Side-chain swaps in a minibinder against small ribosomal subunit protein uS5

Target, uS5: MQFNKRIDANQLDMKEQVVDIRRVTKVVKGGRNFRFAALVVVGDENGHVGVGTGKAMEIPDAIRKGIQAAKKNLLLVPTVGTTVPHEVIGHFGAGNVLIMPAKEGTGIIAGGPVRAVLELAGIKDVRAKSLGTNNSRNMVSATMDGLRQLKRAEDVAKLRGKSVEELLG

Starting minibinder: ERFFLNLMEGPDARVLPEGLAEPRTHIVRFENRAIDERAVLTIVFDDDLNVVSPELRPGTPADLQ

Predicted complex (target, then binder):
């Protein structure tokens, strides 16, 4: 399917943040062979965020591959002003991340892995809480799942028969 | 230098999340409480994502604050 609608990261001013690096052991002829897996979040702080994993024999190479993978996996996040349009819970594996709108000036109240995704998405005011295990991959992926579920404020207001202003109070 | 296999071994090995950092610069902080070891890896990429002079040093508790 050609229209896996991939956002072209090369047109965006992307920043990167390494969330986790793990050693991956591979059993090969003659013993063990080690690779590193780097979990990377990229975003333009203007609605686009992506997550990727890179694997390599050396950590810098793993990070580079992670950046490239994340750039191929971008999500456009709907926002309302500086926050998210509504509450959502994202799920991935044992990860569960609750994401809640917050008033301007609140800042990002979230644990490190979740915070990285929200910051790079460009969300300025939000509360998020990990409700499941604190594995970084699960938390980051659950956060992405939650962001993927977000609806634009106009769409939510239409469904409820309200103006956007009435909905946001 | 390239691999800190003891530091990254076992369930107590972890990497602290980066704060929002300067573009292309990554300061990765490692901790393993079981062996009381820490390390800081600084990686700079150029615009083509080529690695520029990675630097690994021992870490202190202050590096993790």
């Amino acid at each position: 399917m050609q229209f896996n609608k991939r956002i072209d990261a090369n047109q965006l001013d992307m920043k990167e943040q390494v969330v986790d690096i793990r050693r991956v052991t591979k059993v090969v002829k003659g013993g063990r062979n080690f690779r590193f897996a780097a979990l990377v979040v990229v975003g333009d702080e203007n609605g686009h965020v992506g997550v990727g994993t890179g694997k390599a024999m050396e950590i810098p190479d793993a990070i580079r591959k992670g950046i490239q993978a994340a750039k191929k996996n971008l999500l456009l996040v709907p926002t309302v002003g500086t926050t998210v349009p509504h509450e959502v819970i994202g799920h991935f594996g044992a990860g569960n991340v609750l994401i809640m709108p917050a008033k301007e000036g609140t800042g990002i109240i979230a644990g490190g892995p979740v915070r990285a995704v929200l910051e790079l998405a460009g969300i300025k005011d939000v509360r998020a809480k990990s409700l499941g295990t604190n594995n970084s991959r699960n938390m980051v992926s659950a956060t992405m799942d939650g962001l993927r579920q977000l609806k634009r404020a106009e769409d939510v207001a239409k469904l409820r028969g309200k103006s956007v202003e009435e909905l946001l109070g | 230098e390239r691999f800190f296999l003891n530091l990254m071994e076992g369930p107590d090995a972890r990497v602290l999340p980066e704060g929002l950092a300067e573009p292309r610069t990554h300061i990765v902080r490692f901790e393993n409480r079981a062996i009381d070891e820490r390390a800081v890896l600084t990686i700079v990429f150029d615009d083509d994502l080529n690695v520029v002079s990675p630097e690994l040093r021992p870490g202190t508790p202050a590096d993790l604050q």

All structures and binding effects here were computed, and only experiments could confirm them.

1. Next to the starting design, which served as the first reference, the proline 17 to leucine mutant was predicted to bind about equally well. Pro17, in the binder's first strand, had rested against target Gly112. The mutant could not be placed reliably on the target, so its contacts were unknown, and proline was retained.

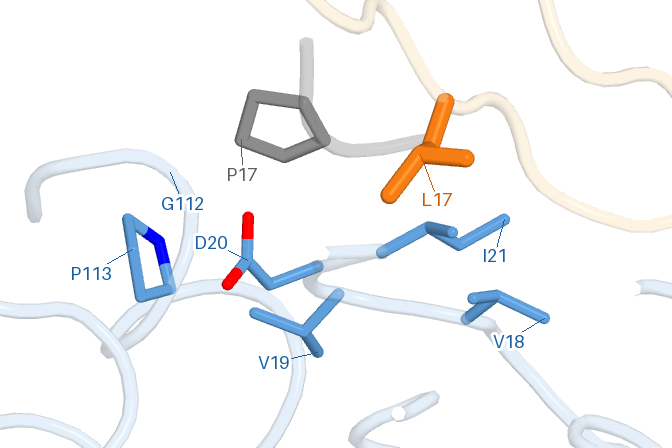
Proline 17 to leucine, with the old side chain in gray, the new one in orange, and target Val18, Val19, Asp20, Ile21, Gly112 and Pro113 in blue. Here and below, any dashes link polar atoms that lie close in one sampled model; the text counts only contacts that most of the models share.

2. Swapping arginine 24 to lysine and phenylalanine 30 to tyrosine was predicted to weaken binding, and neither swap was kept. Binder Arg24, in a loop, had formed a salt bridge with target Glu16, while Phe30 in the second strand had touched target Ile21 and Ile59. Lysine's shorter reach or tyrosine's hydroxyl near nonpolar residues might have been responsible, but no dependable model of the complex emerged.

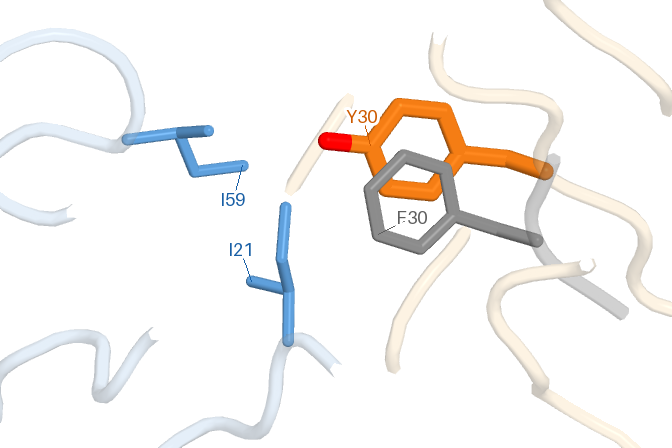
Phenylalanine 30 to tyrosine, beside target Ile21 and Ile59.

3. Leucine 49 to glutamine versus the reference gave the predicted advantage to the reference. Leu49, in a binder loop, had lain against target Arg64 and Ile67, with a backbone hydrogen bond to Arg64. The mutant's placement was uncertain, although a polar amide plausibly suited this patch less well.

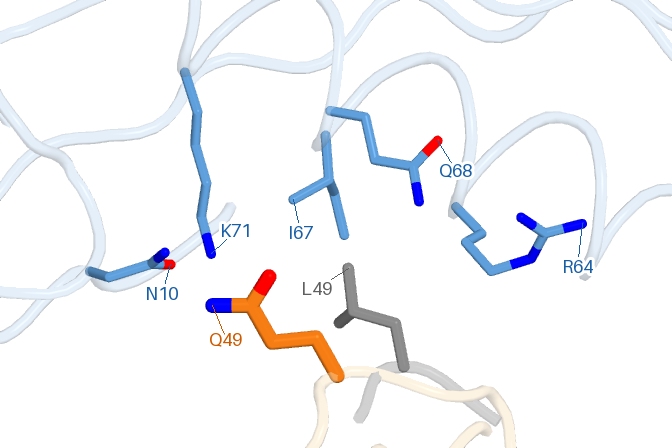
Leucine 49 to glutamine, near target Arg64, Ile67, Gln68 and Lys71.

4. Compared with the reference, the valine 28 to leucine mutant was predicted to bind better, and it became the new reference. This second-strand position exchanged contact with target Ile21 for contact with target Val18. The longer side chain may have fitted the nonpolar surface more fully.

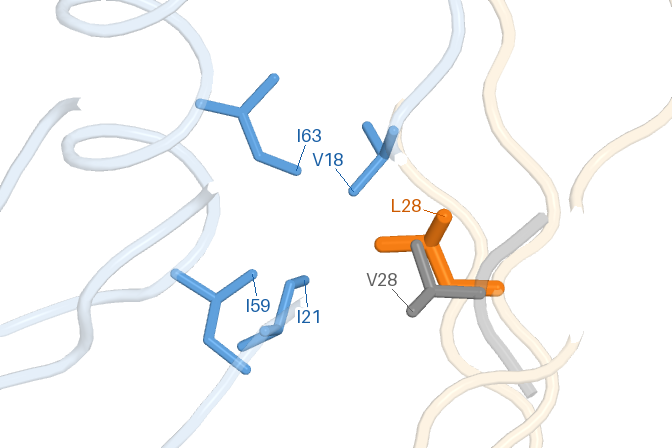
Valine 28 to leucine, among target Val18, Ile21, Ile59 and Ile63.

5. In the computational screen, glutamate 1 to asparagine with glycine 19 to serine strengthened predicted binding, and both were carried forward. Gly19, in the binder's first strand, had grazed target Gln17, but neither the terminal Glu1 nor either new residue touched the target consistently. Elsewhere, binder Glu18 gained a backbone hydrogen bond to target Gln17, and binder Leu20 met target Glu119. The benefit seemed indirect and could not be assigned to either swap.

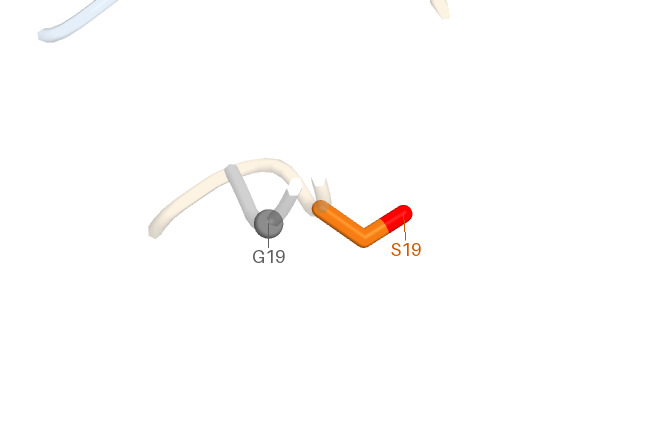
Glycine 19 to serine, with no target residue near enough to draw.

6. For glutamate 9 to proline, the prediction strongly favored the reference. Both residues at this loop position only brushed target Arg23, but binder Phe4, Met8 and Val15 lost their contacts with target Phe36, Ile21 and Asp20, respectively. Proline's constrained backbone may have disturbed the adjoining helix and strand.

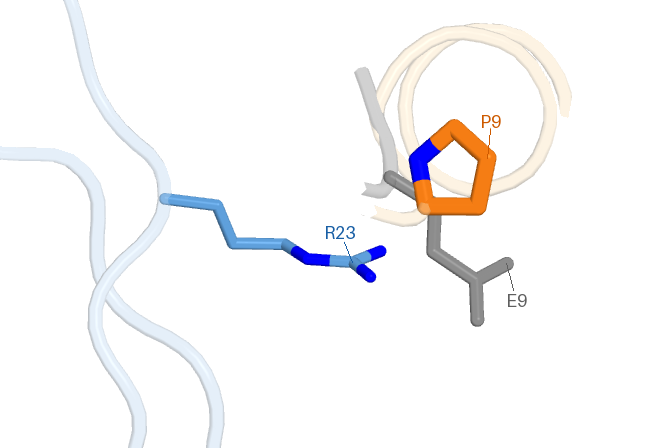
Glutamate 9 to proline, beside target Arg23.

7. The alanine 13 to tyrosine mutant was expected to bind worse than the reference and was set aside. Binder Ala13, in the first strand, had made a backbone hydrogen bond to target Arg22; tyrosine instead leaned on that residue and hydrogen-bonded to the backbone of target Ile21. Binder Met8 also reached Arg22, but the binder lost backbone hydrogen bonds to target Arg23 and Gln17, and its Phe4 left target Phe36. Accommodating the ring apparently cost more than it added.

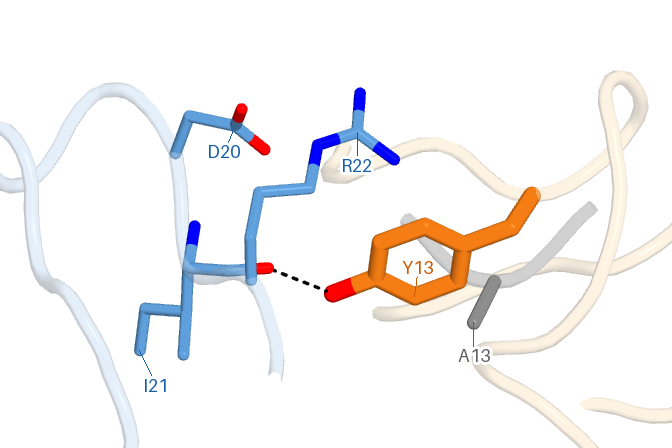
Alanine 13 to tyrosine, alongside target Asp20, Ile21 and Arg22.

8. Phenylalanine 45 to isoleucine was predicted to strengthen binding and entered the reference. Phe45, in the binder's third strand, had covered target Pro60, Ile63 and Arg64, whereas isoleucine only skimmed target Ile67. The binder shifted, bringing its Leu5, Met8 and Val15 against target Arg23, Arg22 and Ile21, while giving up contact with target Asp20 and backbone hydrogen bonds to target Arg22 and Gln17. The gain probably reflected this repositioning, since local packing decreased.

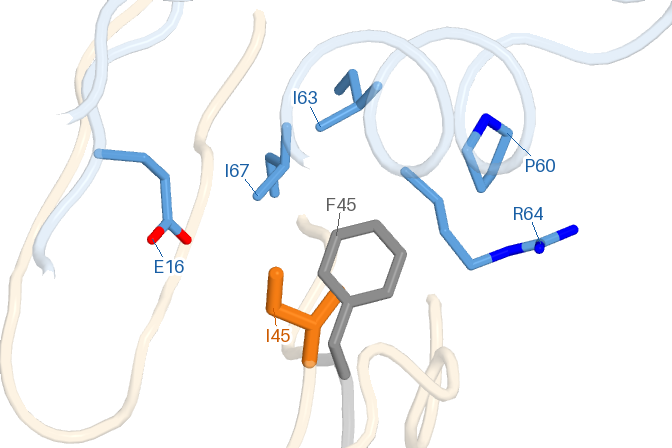
Phenylalanine 45 to isoleucine, with target Glu16, Pro60, Ile63, Arg64 and Ile67.

9. Proline 17 to valine plus leucine 28 to glutamine left the reference with a large predicted advantage. Binder Pro17 had by then contacted target Val18 and Val19, and binder Leu28 had contacted target Ile21. The mutant had no reliable bound arrangement. Placing glutamine against a nonpolar surface was a likely penalty, although the swaps were not tested separately.

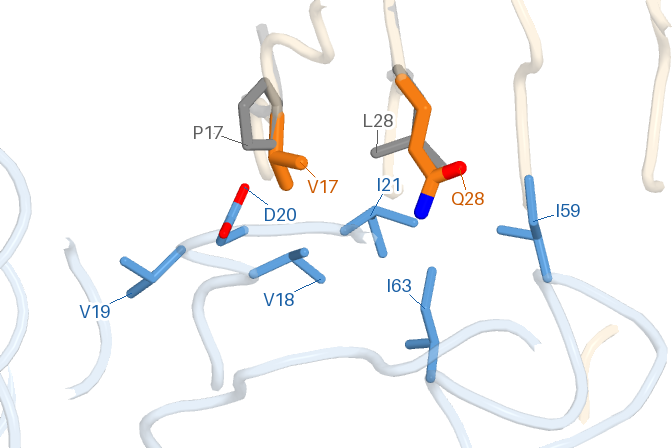
Proline 17 to valine and leucine 28 to glutamine, overlaid on the earlier design's pose, with target Val18, Val19, Asp20, Ile21, Ile59 and Ile63.

10. The mutant combining alanine 21 to glutamate and leucine 49 to tryptophan was predicted to bind about as well as the reference, which was retained. Binder loop position 21 lost a faint contact with target Lys15. Leucine had touched target Arg64, Ile67 and Gln68, whereas tryptophan spanned target Met14, Glu16, Ile67 and Lys71. The binder moved, trading contacts at target Ile21, Arg22 and Arg23 for others at Gln17, Val18 and Asp20, so gains and losses may have cancelled.

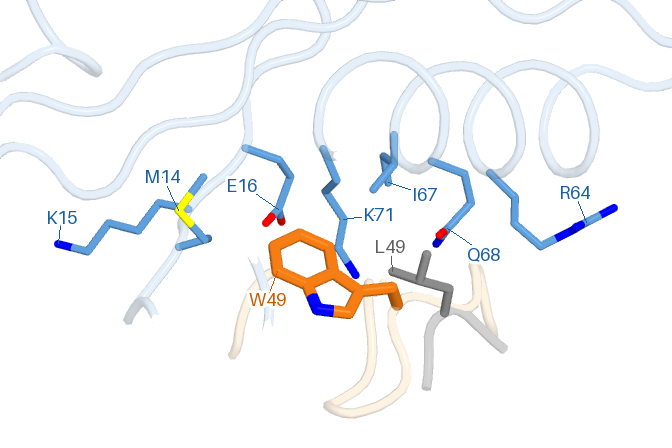
Leucine 49 to tryptophan, among target Met14, Glu16, Arg64, Ile67, Gln68 and Lys71.

11. In the screen, proline 54 to glutamine was predicted to strengthen binding, and the swap was adopted. Proline, in the binder's fourth strand, had made no lasting contact, and glutamine only just reached target Pro60. So marginal a contact did not explain the result; glutamine may simply have suited a strand better.

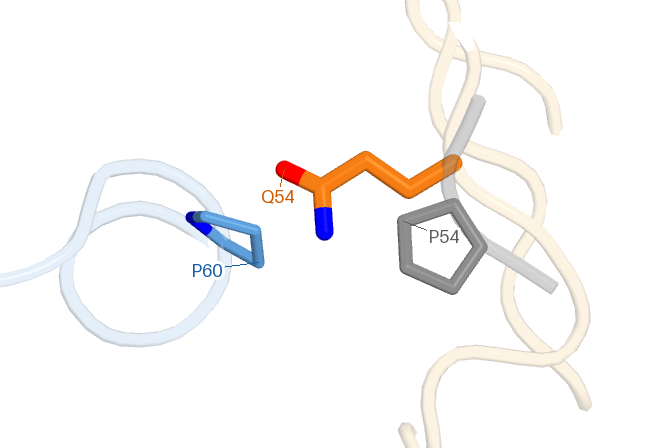
Proline 54 to glutamine, near target Pro60.

12. Between histidine 26 to phenylalanine and the reference, the computed advantage lay with the reference. Both rings at this second-strand position sat against target Glu16, Val18 and Ile63, but only histidine hydrogen-bonded to Glu16. Binder Met8 and Pro17 also lost packing. New contacts elsewhere, including hydrogen bonds from binder Glu18 and Arg24, apparently did not compensate.

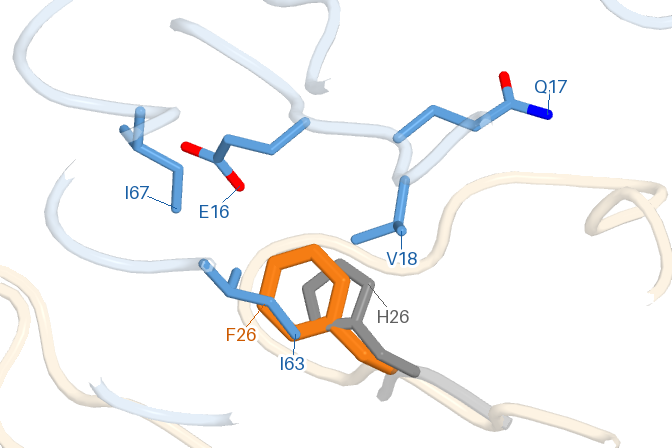
Histidine 26 to phenylalanine, with target Glu16, Gln17, Val18, Ile63 and Ile67.

13. Leucine 49 to glutamine, now made in the updated reference, was predicted to bind far worse and was discarded. Glutamine still touched target Arg64 but lost target Ile67. The binder also shifted, with its Val15 and Glu18 gaining contacts as its Pro17 and Ser19 lost them. This suggested that nonpolar contact with Ile67 helped hold the binder in place.

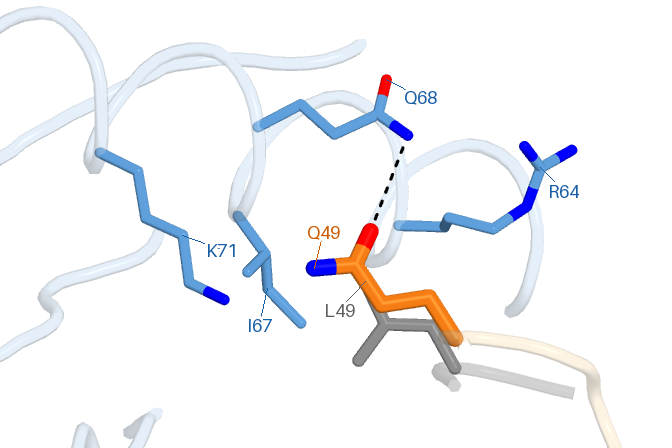
Leucine 49 to glutamine, facing target Arg64, Ile67, Gln68 and Lys71.

14. Phenylalanine 4 to leucine together with isoleucine 45 to phenylalanine was predicted to strengthen binding, giving a new reference. In the binder's helix, Leu4 kept contact with target Phe36 but not Ile59. Binder Ile45 had scarcely reached target Glu16 and Ile67, whereas the restored ring settled on target Pro60 and Ile63, and binder Leu28 and Ile43 gained contact with target Ile59. Fuller packing on the target helix may have helped, but neither swap could be credited alone, particularly as isoleucine had been favored in mutant 8.

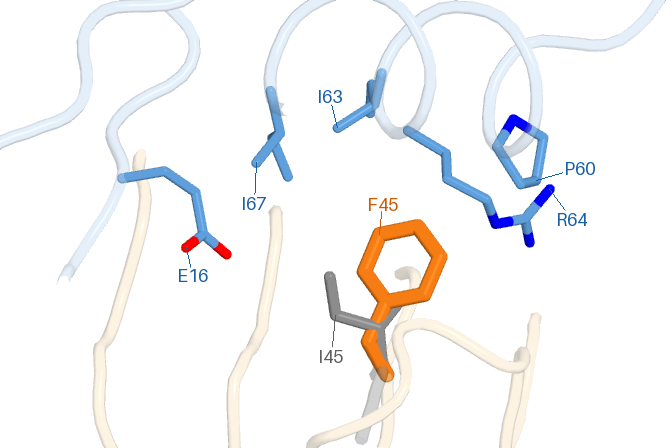
Isoleucine 45 to phenylalanine, with target Glu16, Pro60, Ile63, Arg64 and Ile67.

15. Arginine 24 to tyrosine with leucine 49 to lysine fell far behind the reference in predicted binding, and both were dropped. Tyrosine lost the salt bridge to target Glu16 and found no stable partner. Lysine took over that bridge and still lay along target Arg64 and Ile67, but lacked the backbone hydrogen bond to Arg64. Binder Asn1 and Met8 lost contacts, while Val15 and Glu18 gained some. The relocated bridge appeared insufficient, though each swap's share was unresolved.

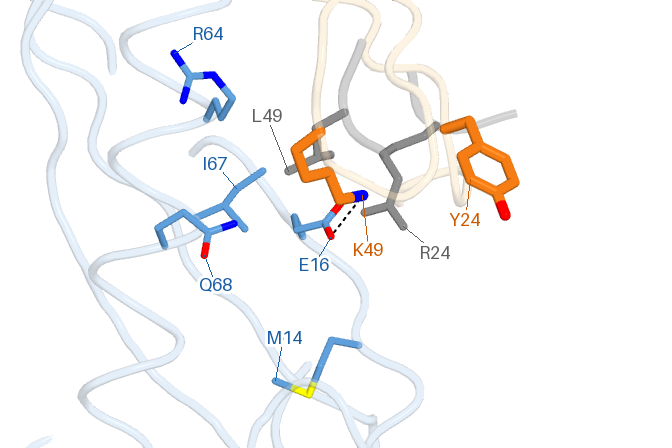
Arginine 24 to tyrosine and leucine 49 to lysine, with target Met14, Glu16, Arg64, Ile67 and Gln68.

16. Next to the reference, the leucine 41 to glutamine mutant was predicted to bind far worse and was not kept. Leu41, in the binder's third strand, had pressed against target Ile59. Glutamine made no persistent contact, and binder Met8 lost target Arg23. Removing nonpolar cover from Ile59 was the likely cause.

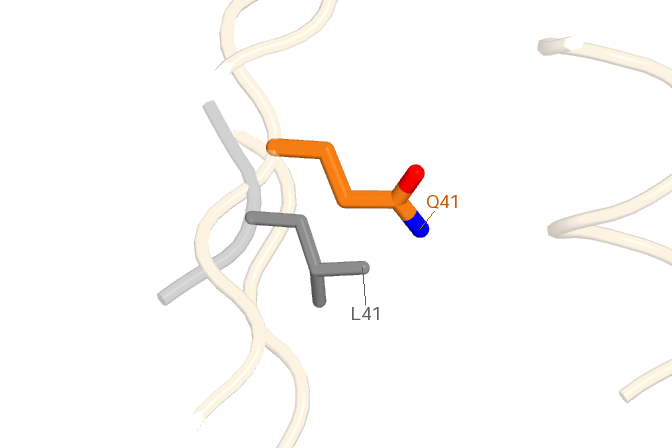
Leucine 41 to glutamine, with the old binder overlaid on the new pose and no target residue near enough to draw.

Mutant 14 was the best design overall, with a confidently modelled interface and far better predicted binding than the start. It carried glutamate 1 to asparagine, phenylalanine 4 to leucine, glycine 19 to serine, valine 28 to leucine and proline 54 to glutamine; position 45 had returned to phenylalanine.

Final minibinder: NRFLLNLMEGPDARVLPESLAEPRTHILRFENRAIDERAVLTIVFDDDLNVVSQELRPGTPADLQ

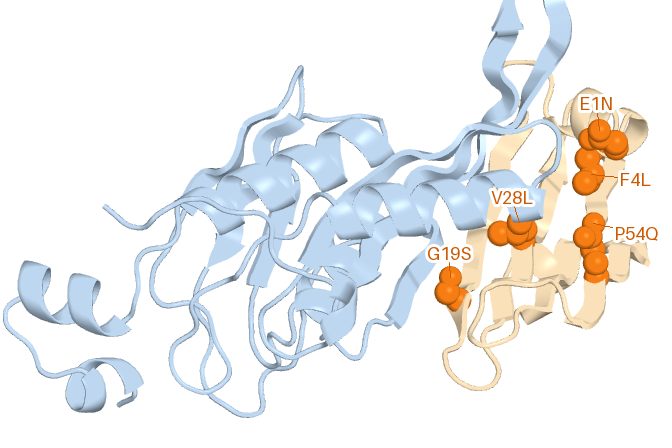
The final complex, with the target in pale blue, the binder in pale orange, and side chains that differ from the start as orange spheres.

The predictions favored nonpolar cover for target Ile21 and for the target helix at Ile59, Pro60, Ile63, Arg64 and Ile67. Binder Leu28, Leu41, Ile43, Phe45, Leu49 and Val51 supplied it, with isoleucine also serving at position 45 in a shifted pose. Binder Leu4, Leu5 and Met8 covered a second patch around target Arg23, Phe34 and Phe36, while binder Val15 and Pro17 lay along the target strand from Val18 to Ile21. At target Glu16, the favored partners were polar: a hydrogen-bonding histidine at binder position 26 and, on the evidence of paired swaps only, a salt-bridging arginine at 24.

The predictions disfavored glutamine at binder positions 41 and 49, proline at 9, tyrosine at 13 and phenylalanine at 26. Glutamine at 28, lysine at 49 and tyrosine at 30 were suspect only as members of pairs, but they fitted the same preference for keeping polar groups off the target's nonpolar surface.